The starting design is a nanobody aimed at the DUF2199 domain-containing protein from Pelagibaculum spongiae. Everything said here about structure or binding is computed, not measured in a laboratory. Residues are numbered sequentially along each chain shown.

Target sequence: MQDLTFDQPEHAQSIAEEERDARVILDSDLCAIDKQHFFIRAVLLIPVLESEEHLGFGIWISQEKAHFANYLDNYDTNEIGPFIGSLANELKYDGISTLSLKTMVHFQGSGQRPLVVLDQSDHPLYLAQESGITMDRAWEITHDYLG

Starting design: QVQLVESGGGLVQAGGSLRLSCAASGRTSKIVAMGWFRQAPGKEREIVGAIVTFVDLIYYADSVRGRVTISRDYAQNTVYLQMNSLKPEDTAVYYCAAQLHFGGGGRKNIEPYDYWGQGTQVTVSS

In the predicted complex, the nanobody uses all three of its CDR loops. From CDR1, binder R27 forms a salt bridge with target D21, K30 reaches the backbone of V24, and V32 rests on I25. From CDR2, F54 lies against K35 and F38, V55 against K65 and A69, and L57 against A69 and D73. From CDR3, F102 sits among target residues I25, D27, L30, C31 and F68, while R107 pairs with D73. The site is thus a greasy patch with charged residues around it. Each design below changes the best sequence so far, called the parent sequence, which at first is the starting design.

What happens with F54->L in CDR2, where the parent's phenylalanine lies against target K35 and F38?

Prediction: The predicted effect is positive, and L54 joins the parent sequence. The leucine keeps both neighbors and adds A32, while the backbone of binder T28 gains a hydrogen bond to K35. A likely reason is that this spot needs a greasy side chain but not an aromatic ring.

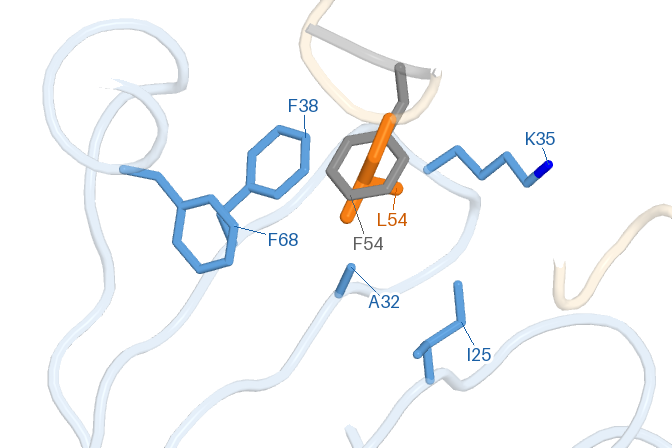
F54->L, with the old side chain gray, the new one orange and target residues I25, A32, K35, F38 and F68 blue. These views use one predicted model apiece and draw its polar contacts as dashes; the description keeps to bonds found in a majority of the models.

How does the interface respond to V52->T, also in CDR2, where the valine only grazes target L72?

Prediction: A negative effect is predicted, so V52 stays. T52 grazes L72 just as the valine did. Elsewhere F102 gains contact with L72, and L54 loses F38. The substitution puts a polar hydroxyl near a greasy leucine, which may be the cost, though the contacts alone don't settle it.

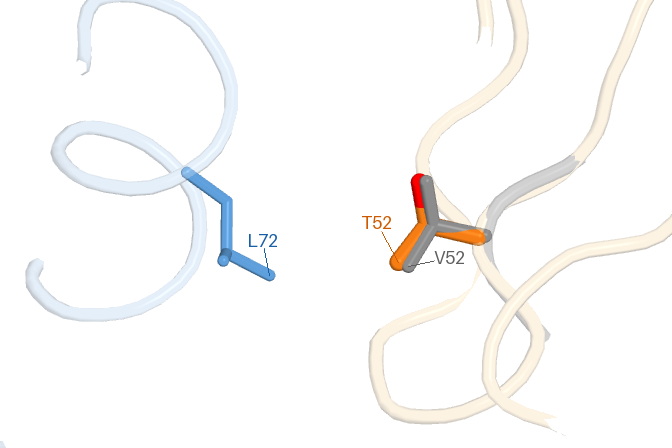
V52->T beside target residue L72.

What if L54 becomes charged, through L54->R? In the parent sequence this leucine touches target A32, K35 and F38.

Prediction: The predicted effect is strongly negative, and L54 is kept. The model can't place this variant reliably, so there are no new contacts to interpret. Arginine would bring a positive charge towards K35, which is also positive, and towards greasy neighbors; that mismatch probably contributes.

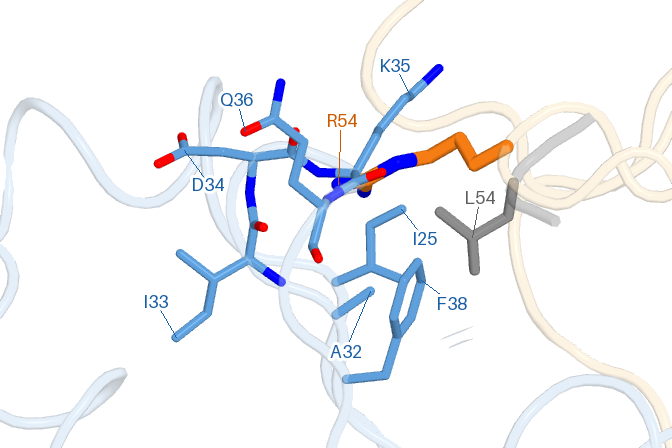
L54->R, laid onto the earlier design's pose, with target residues I25, A32, I33, D34, K35, Q36 and F38.

Can three substitutions be made at once, R27->I + F102->V + R107->P? R27 holds a salt bridge with target D21, F102 fills the space among I25, D27, L30, C31 and F68, and R107 now only skims L72.

Prediction: Together they are predicted to be negative, and none is carried forward. I27 has no lasting contact with the target, V102 reaches L30 and L72 while its backbone bonds to D27, and P107 still only skims L72. The backbone hydrogen bonds from T28 and I31 to K35 disappear. Losing the charge pair at D21 may matter, but this design can't separate the three changes.

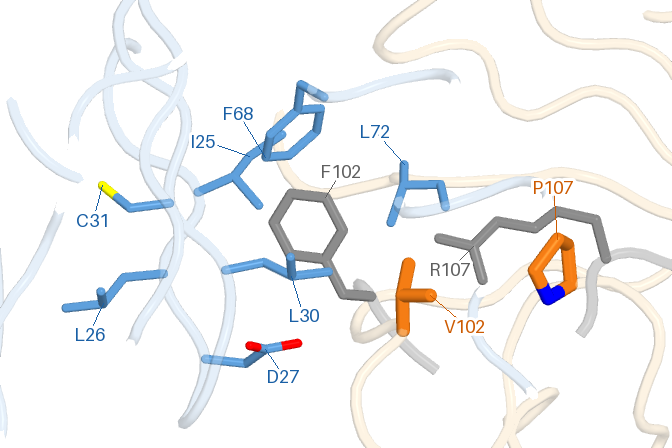
F102->V and R107->P, with target residues I25, L26, D27, L30, C31, F68 and L72.

What does V55->T do in CDR2, where the valine nestles among target F38, K65, F68 and A69?

Prediction: The effect is negative, and by a large margin, so V55 remains. T55 keeps only A69, and nearby L54 lets go of F38. Threonine is close to valine in size but more polar, so the likely problem is a hydroxyl placed where the target offers mostly greasy surface.

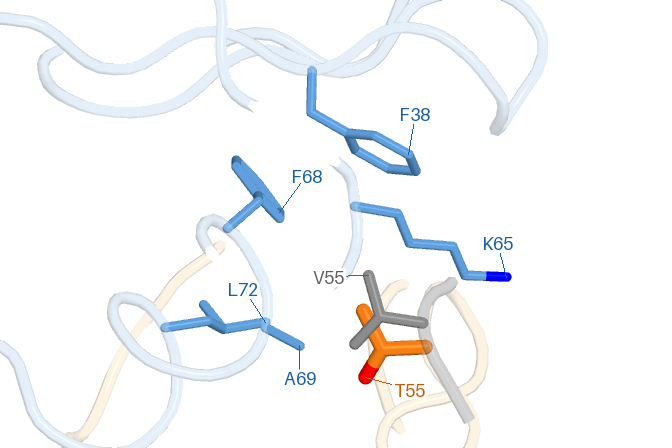
V55->T, with target residues F38, K65, F68, A69 and L72.

Would a larger ring serve in CDR3? The design is F102->W, replacing a phenylalanine that touches target I25, D27, L30, C31 and F68.

Prediction: The predicted effect is neutral, and F102 is retained. W102 settles against L30 and L72, with a backbone hydrogen bond to D27. L54 picks up I25 and F68 but loses F38, and the backbone bonds from T28 and I31 to K35 go. Tryptophan is also large and aromatic, which may be why the rearrangement is tolerated.

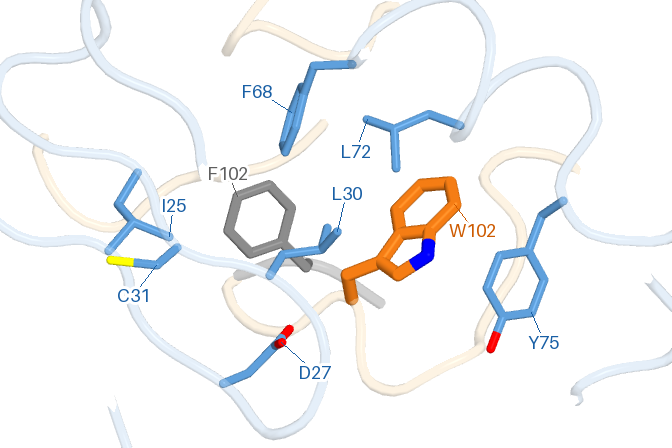
F102->W, with target residues I25, D27, L30, C31, F68, L72 and Y75.

And N109->S, further along CDR3, where the asparagine has no stable contact with the target?

Prediction: No real change is expected, and the parent sequence keeps N109. S109 has no stable contact either. One small polar residue replaces another away from the interface, which fits the neutral result.

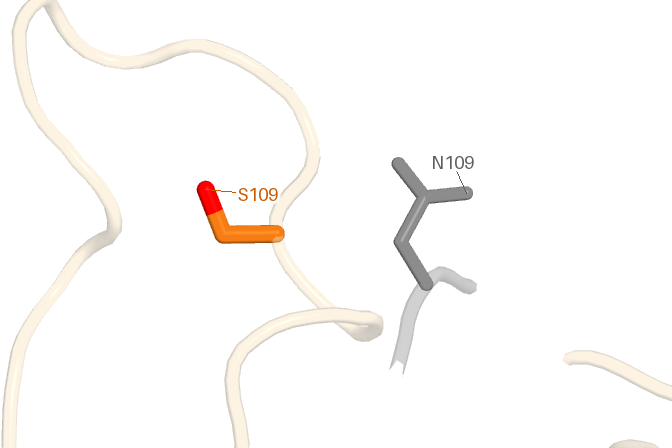
N109->S, with the old binder laid onto the new pose and no target residue close enough to draw.

What follows from R107->F in CDR3? The arginine, paired with target D73 in the starting design, only brushes L72 in the parent sequence.

Prediction: Here the predicted effect is positive, and F107 enters the parent sequence. The ring lies firmly on L72, and L57 reaches L72 as well. Neighboring K108 now forms a salt bridge with D73 and a hydrogen bond to its backbone. Some contacts fade: S29 with A22, I31 with K35, and L54 with F38. The likely gain is a greasy side chain meeting a greasy leucine.

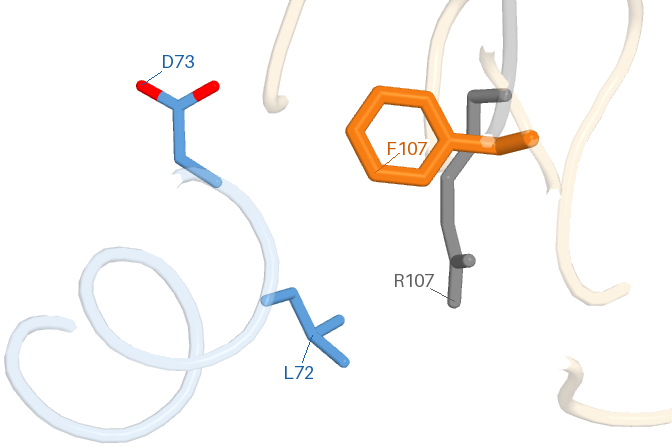
R107->F, with target residues L72 and D73.

Back at position 102, how does F102->L fare? The phenylalanine now touches target I25, D27, L30, C31, A32 and F68.

Prediction: A negative effect is predicted, so F102 stays. L102 holds L30, F68 and L72, and its backbone bonds to D27, but I25, C31 and A32 are lost. F107 also comes away from L72. Leucine is greasy but smaller than phenylalanine, and probably fills this space less well.

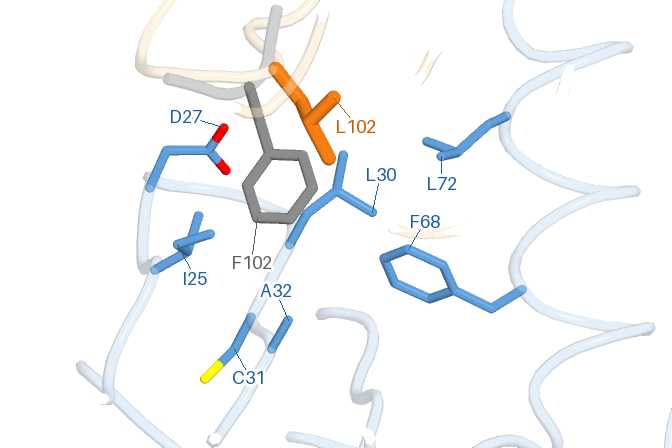
F102->L, with target residues I25, D27, L30, C31, A32, F68 and L72.

What if the ring is kept but given a hydroxyl, as in F102->Y? The parent's phenylalanine has the same neighbors as before: I25, D27, L30, C31, A32 and F68.

Prediction: The predicted effect is strongly negative, and the substitution is dropped. Y102 does find partners: L30, L72 and Y75, a side-chain hydrogen bond to the backbone of L72, and a backbone one to D27. V32, however, loses I25. The contact list doesn't explain so large a drop; the added polarity in a greasy setting is a possible cause.

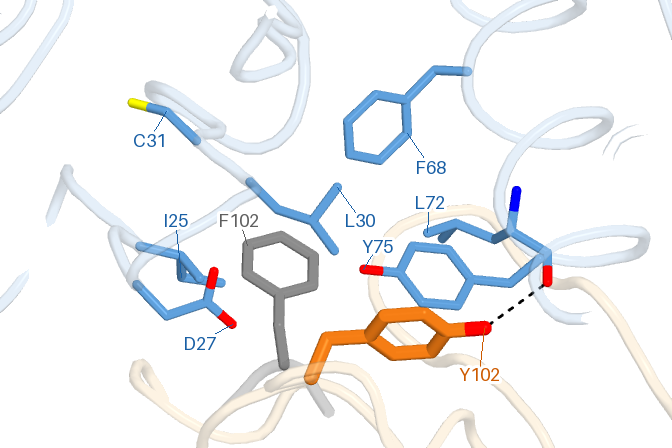
F102->Y, with target residues I25, D27, L30, C31, F68, L72 and Y75.

Does F102->V, tested alone this time, suit the same space among target I25, D27, L30, C31, A32 and F68?

Prediction: It is expected to be negative, and F102 holds its place. V102 touches only L30 and Y75, apart from a backbone hydrogen bond to D27. S29 gains A22 and the backbone of D21, while V32 loses I25. Valine is much smaller than phenylalanine, which probably leaves the space underfilled.

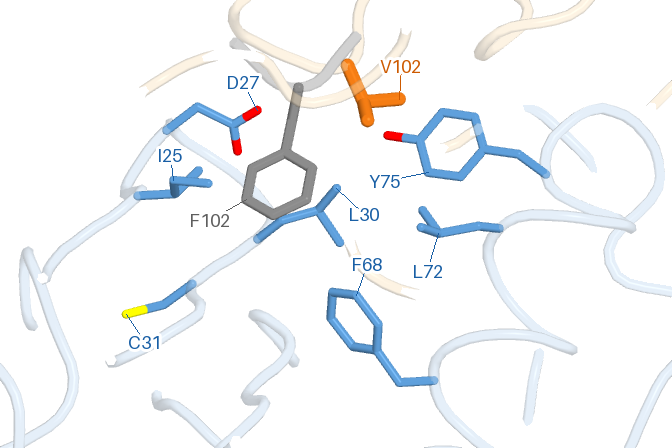
F102->V, with target residues I25, D27, L30, C31, F68, L72 and Y75.

What of V52->I + F102->L + G104->V? V52 grazes target L72, F102 has its usual greasy neighbors from I25 to F68, and G104 passes lightly by L30, L72 and Y75.

Prediction: The combination is strongly negative, and the parent sequence is unchanged. I52 still grazes L72, L102 touches L30 and L72, and V104 presses on L30, Y71 and Y75. L57 loses L72. The smaller residue at 102 was already unfavorable alone and may contribute, but the shares of the other two are unknown.

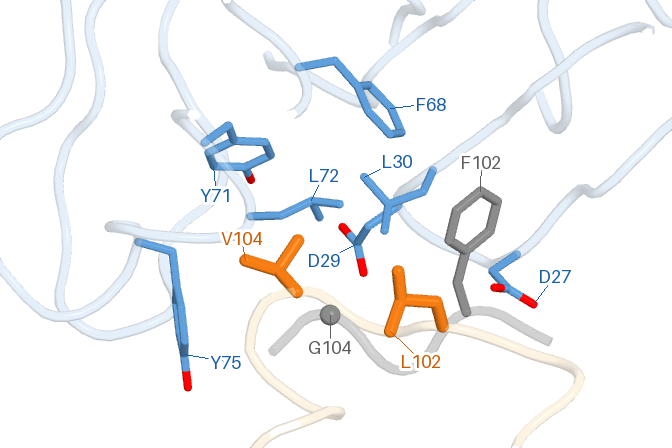
F102->L and G104->V, with target residues D27, D29, L30, F68, Y71, L72 and Y75.

Consider L57->M + F102->W + K108->L. L57 touches target L72 and D73, F102 fills its greasy space, and K108 holds D73 by a salt bridge and a hydrogen bond to its backbone. What is the net result?

Prediction: Overall the effect is neutral, and none of the three is adopted. M57 adds A69 to its neighbors, W102 spreads over D29, L30, Y71, L72 and Y75, and L108 has no stable contact. The lost charge pair at D73 may be offset by the other changes, but the design can't show it.

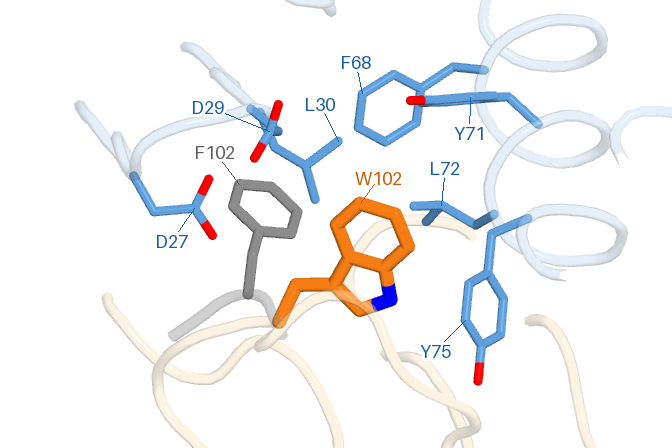
F102->W, with target residues D27, D29, L30, F68, Y71, L72 and Y75.

Is the hydroxyl of S29 in CDR1 needed? The design is S29->A, where the serine sits loosely near target A22, I25 and K35.

Prediction: The predicted effect is neutral, and S29 stays. A29 has the same loose contacts, though F107 loses its hold on L72. Both side chains are small, so little probably changes at this spot.

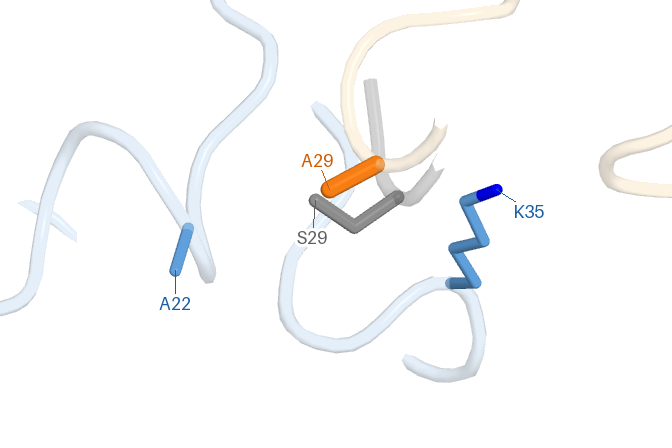
S29->A, with target residues A22 and K35.

What does I31->T + L57->D + G105->T do? I31 lightly touches target K35, L57 rests on L72 and D73, and G105 skims L72 and Y75.

Prediction: The set is predicted to be negative and is not kept. T31 skims I25, D57 only grazes A69, and T105 skims Y75 and D76. V32 loses I25, and L54 loses K35. A negative side chain near D73 is a likely liability, although the three substitutions aren't separated.

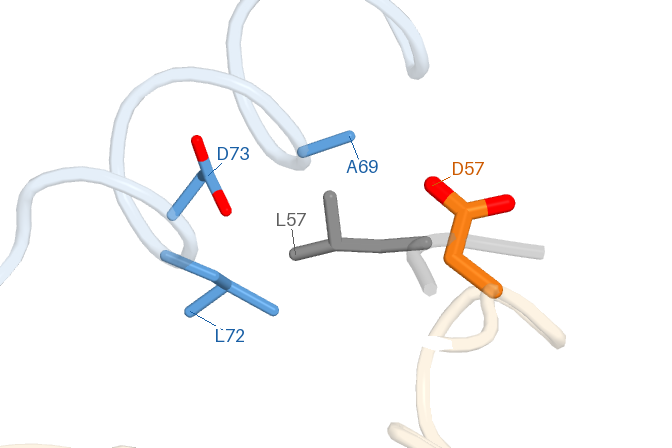
L57->D, with target residues A69, L72 and D73.

How does F107->P change CDR3, given that F107 lies on target L72?

Prediction: A strongly negative effect is predicted, and F107 is kept. P107 has no stable contact with the target. Proline is smaller and lacks the aromatic ring, so the greasy contact with L72 is probably what is missed.

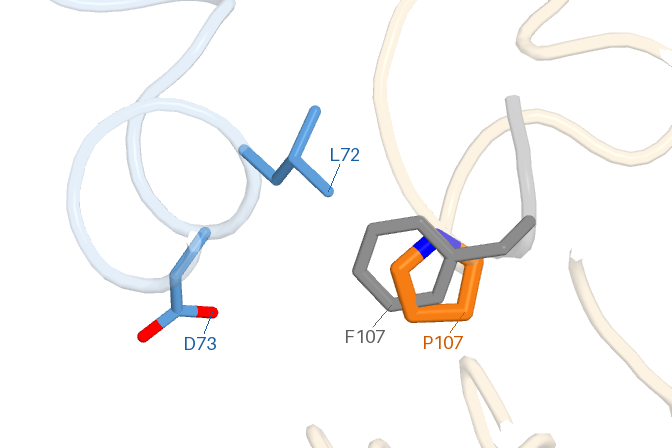
F107->P, with target residues L72 and D73.

And V32->I + N109->S + P112->G? V32 rests on target I25, while N109 and P112 have no stable contacts.

Prediction: The predicted effect is positive, and all three substitutions join the parent sequence. I32 stays on I25, S109 and G112 remain clear of the target, and L54 gains F68. S29 now bonds to the backbone of D21, and K30 to that of R20. A larger greasy side chain against I25 may help, but P112->G could also contribute; N109->S was neutral alone in an earlier parent.

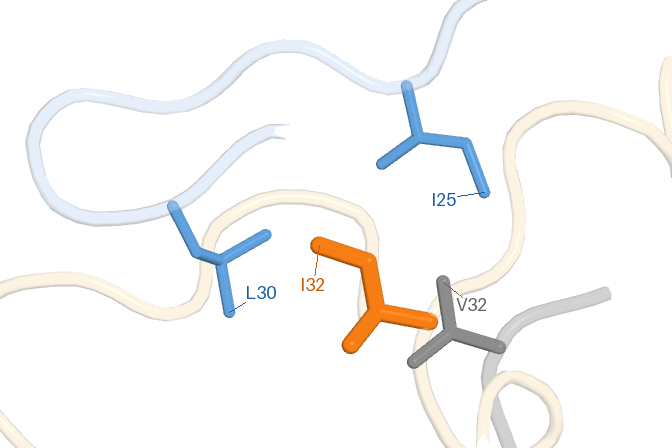
V32->I, with target residues I25 and L30.

This last parent sequence is the best overall. It combines F54->L, R107->F, V32->I, N109->S and P112->G, and the predicted gain over the starting design is large.

Final design: QVQLVESGGGLVQAGGSLRLSCAASGRTSKIIAMGWFRQAPGKEREIVGAIVTLVDLIYYADSVRGRVTISRDYAQNTVYLQMNSLKPEDTAVYYCAAQLHFGGGGFKSIEGYDYWGQGTQVTVSS

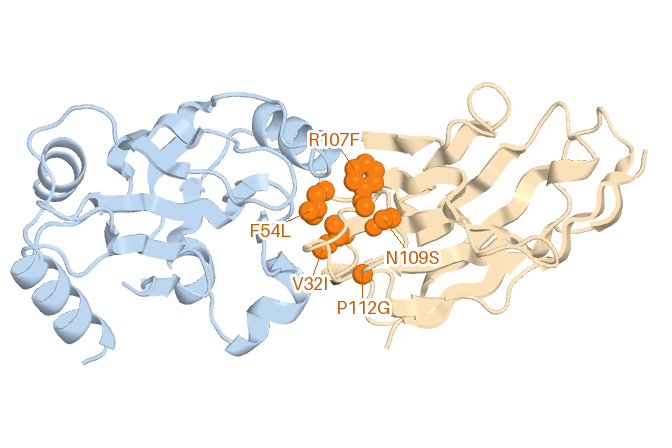
The whole final complex, target pale blue and binder pale orange, with side chains that differ from the start as orange spheres.

What, then, does this target want from a binder? The predictions favor greasy side chains across the middle. Position 54 does best with leucine, near I25, A32, K35 and F68, and arginine is to be avoided there. Position 55 wants valine rather than threonine. Position 57 suits leucine beside A69 and L72; aspartate appeared only in an unfavorable combination, so its cost is likely but unproven.

In CDR3, position 102 calls for a large, nonpolar aromatic: phenylalanine and tryptophan score alike, while leucine, valine and especially tyrosine do worse. Position 107 favors phenylalanine on L72, and proline should be avoided.

Around the edge, charge matching looks useful. R27 pairs with D21 and K108 with D73, but neither was tested alone, and a combination without K108 came out neutral. Isoleucine at 32 is promising, though not isolated. Positions 29 and 109 tolerate small changes, so they are poor places to look for large gains.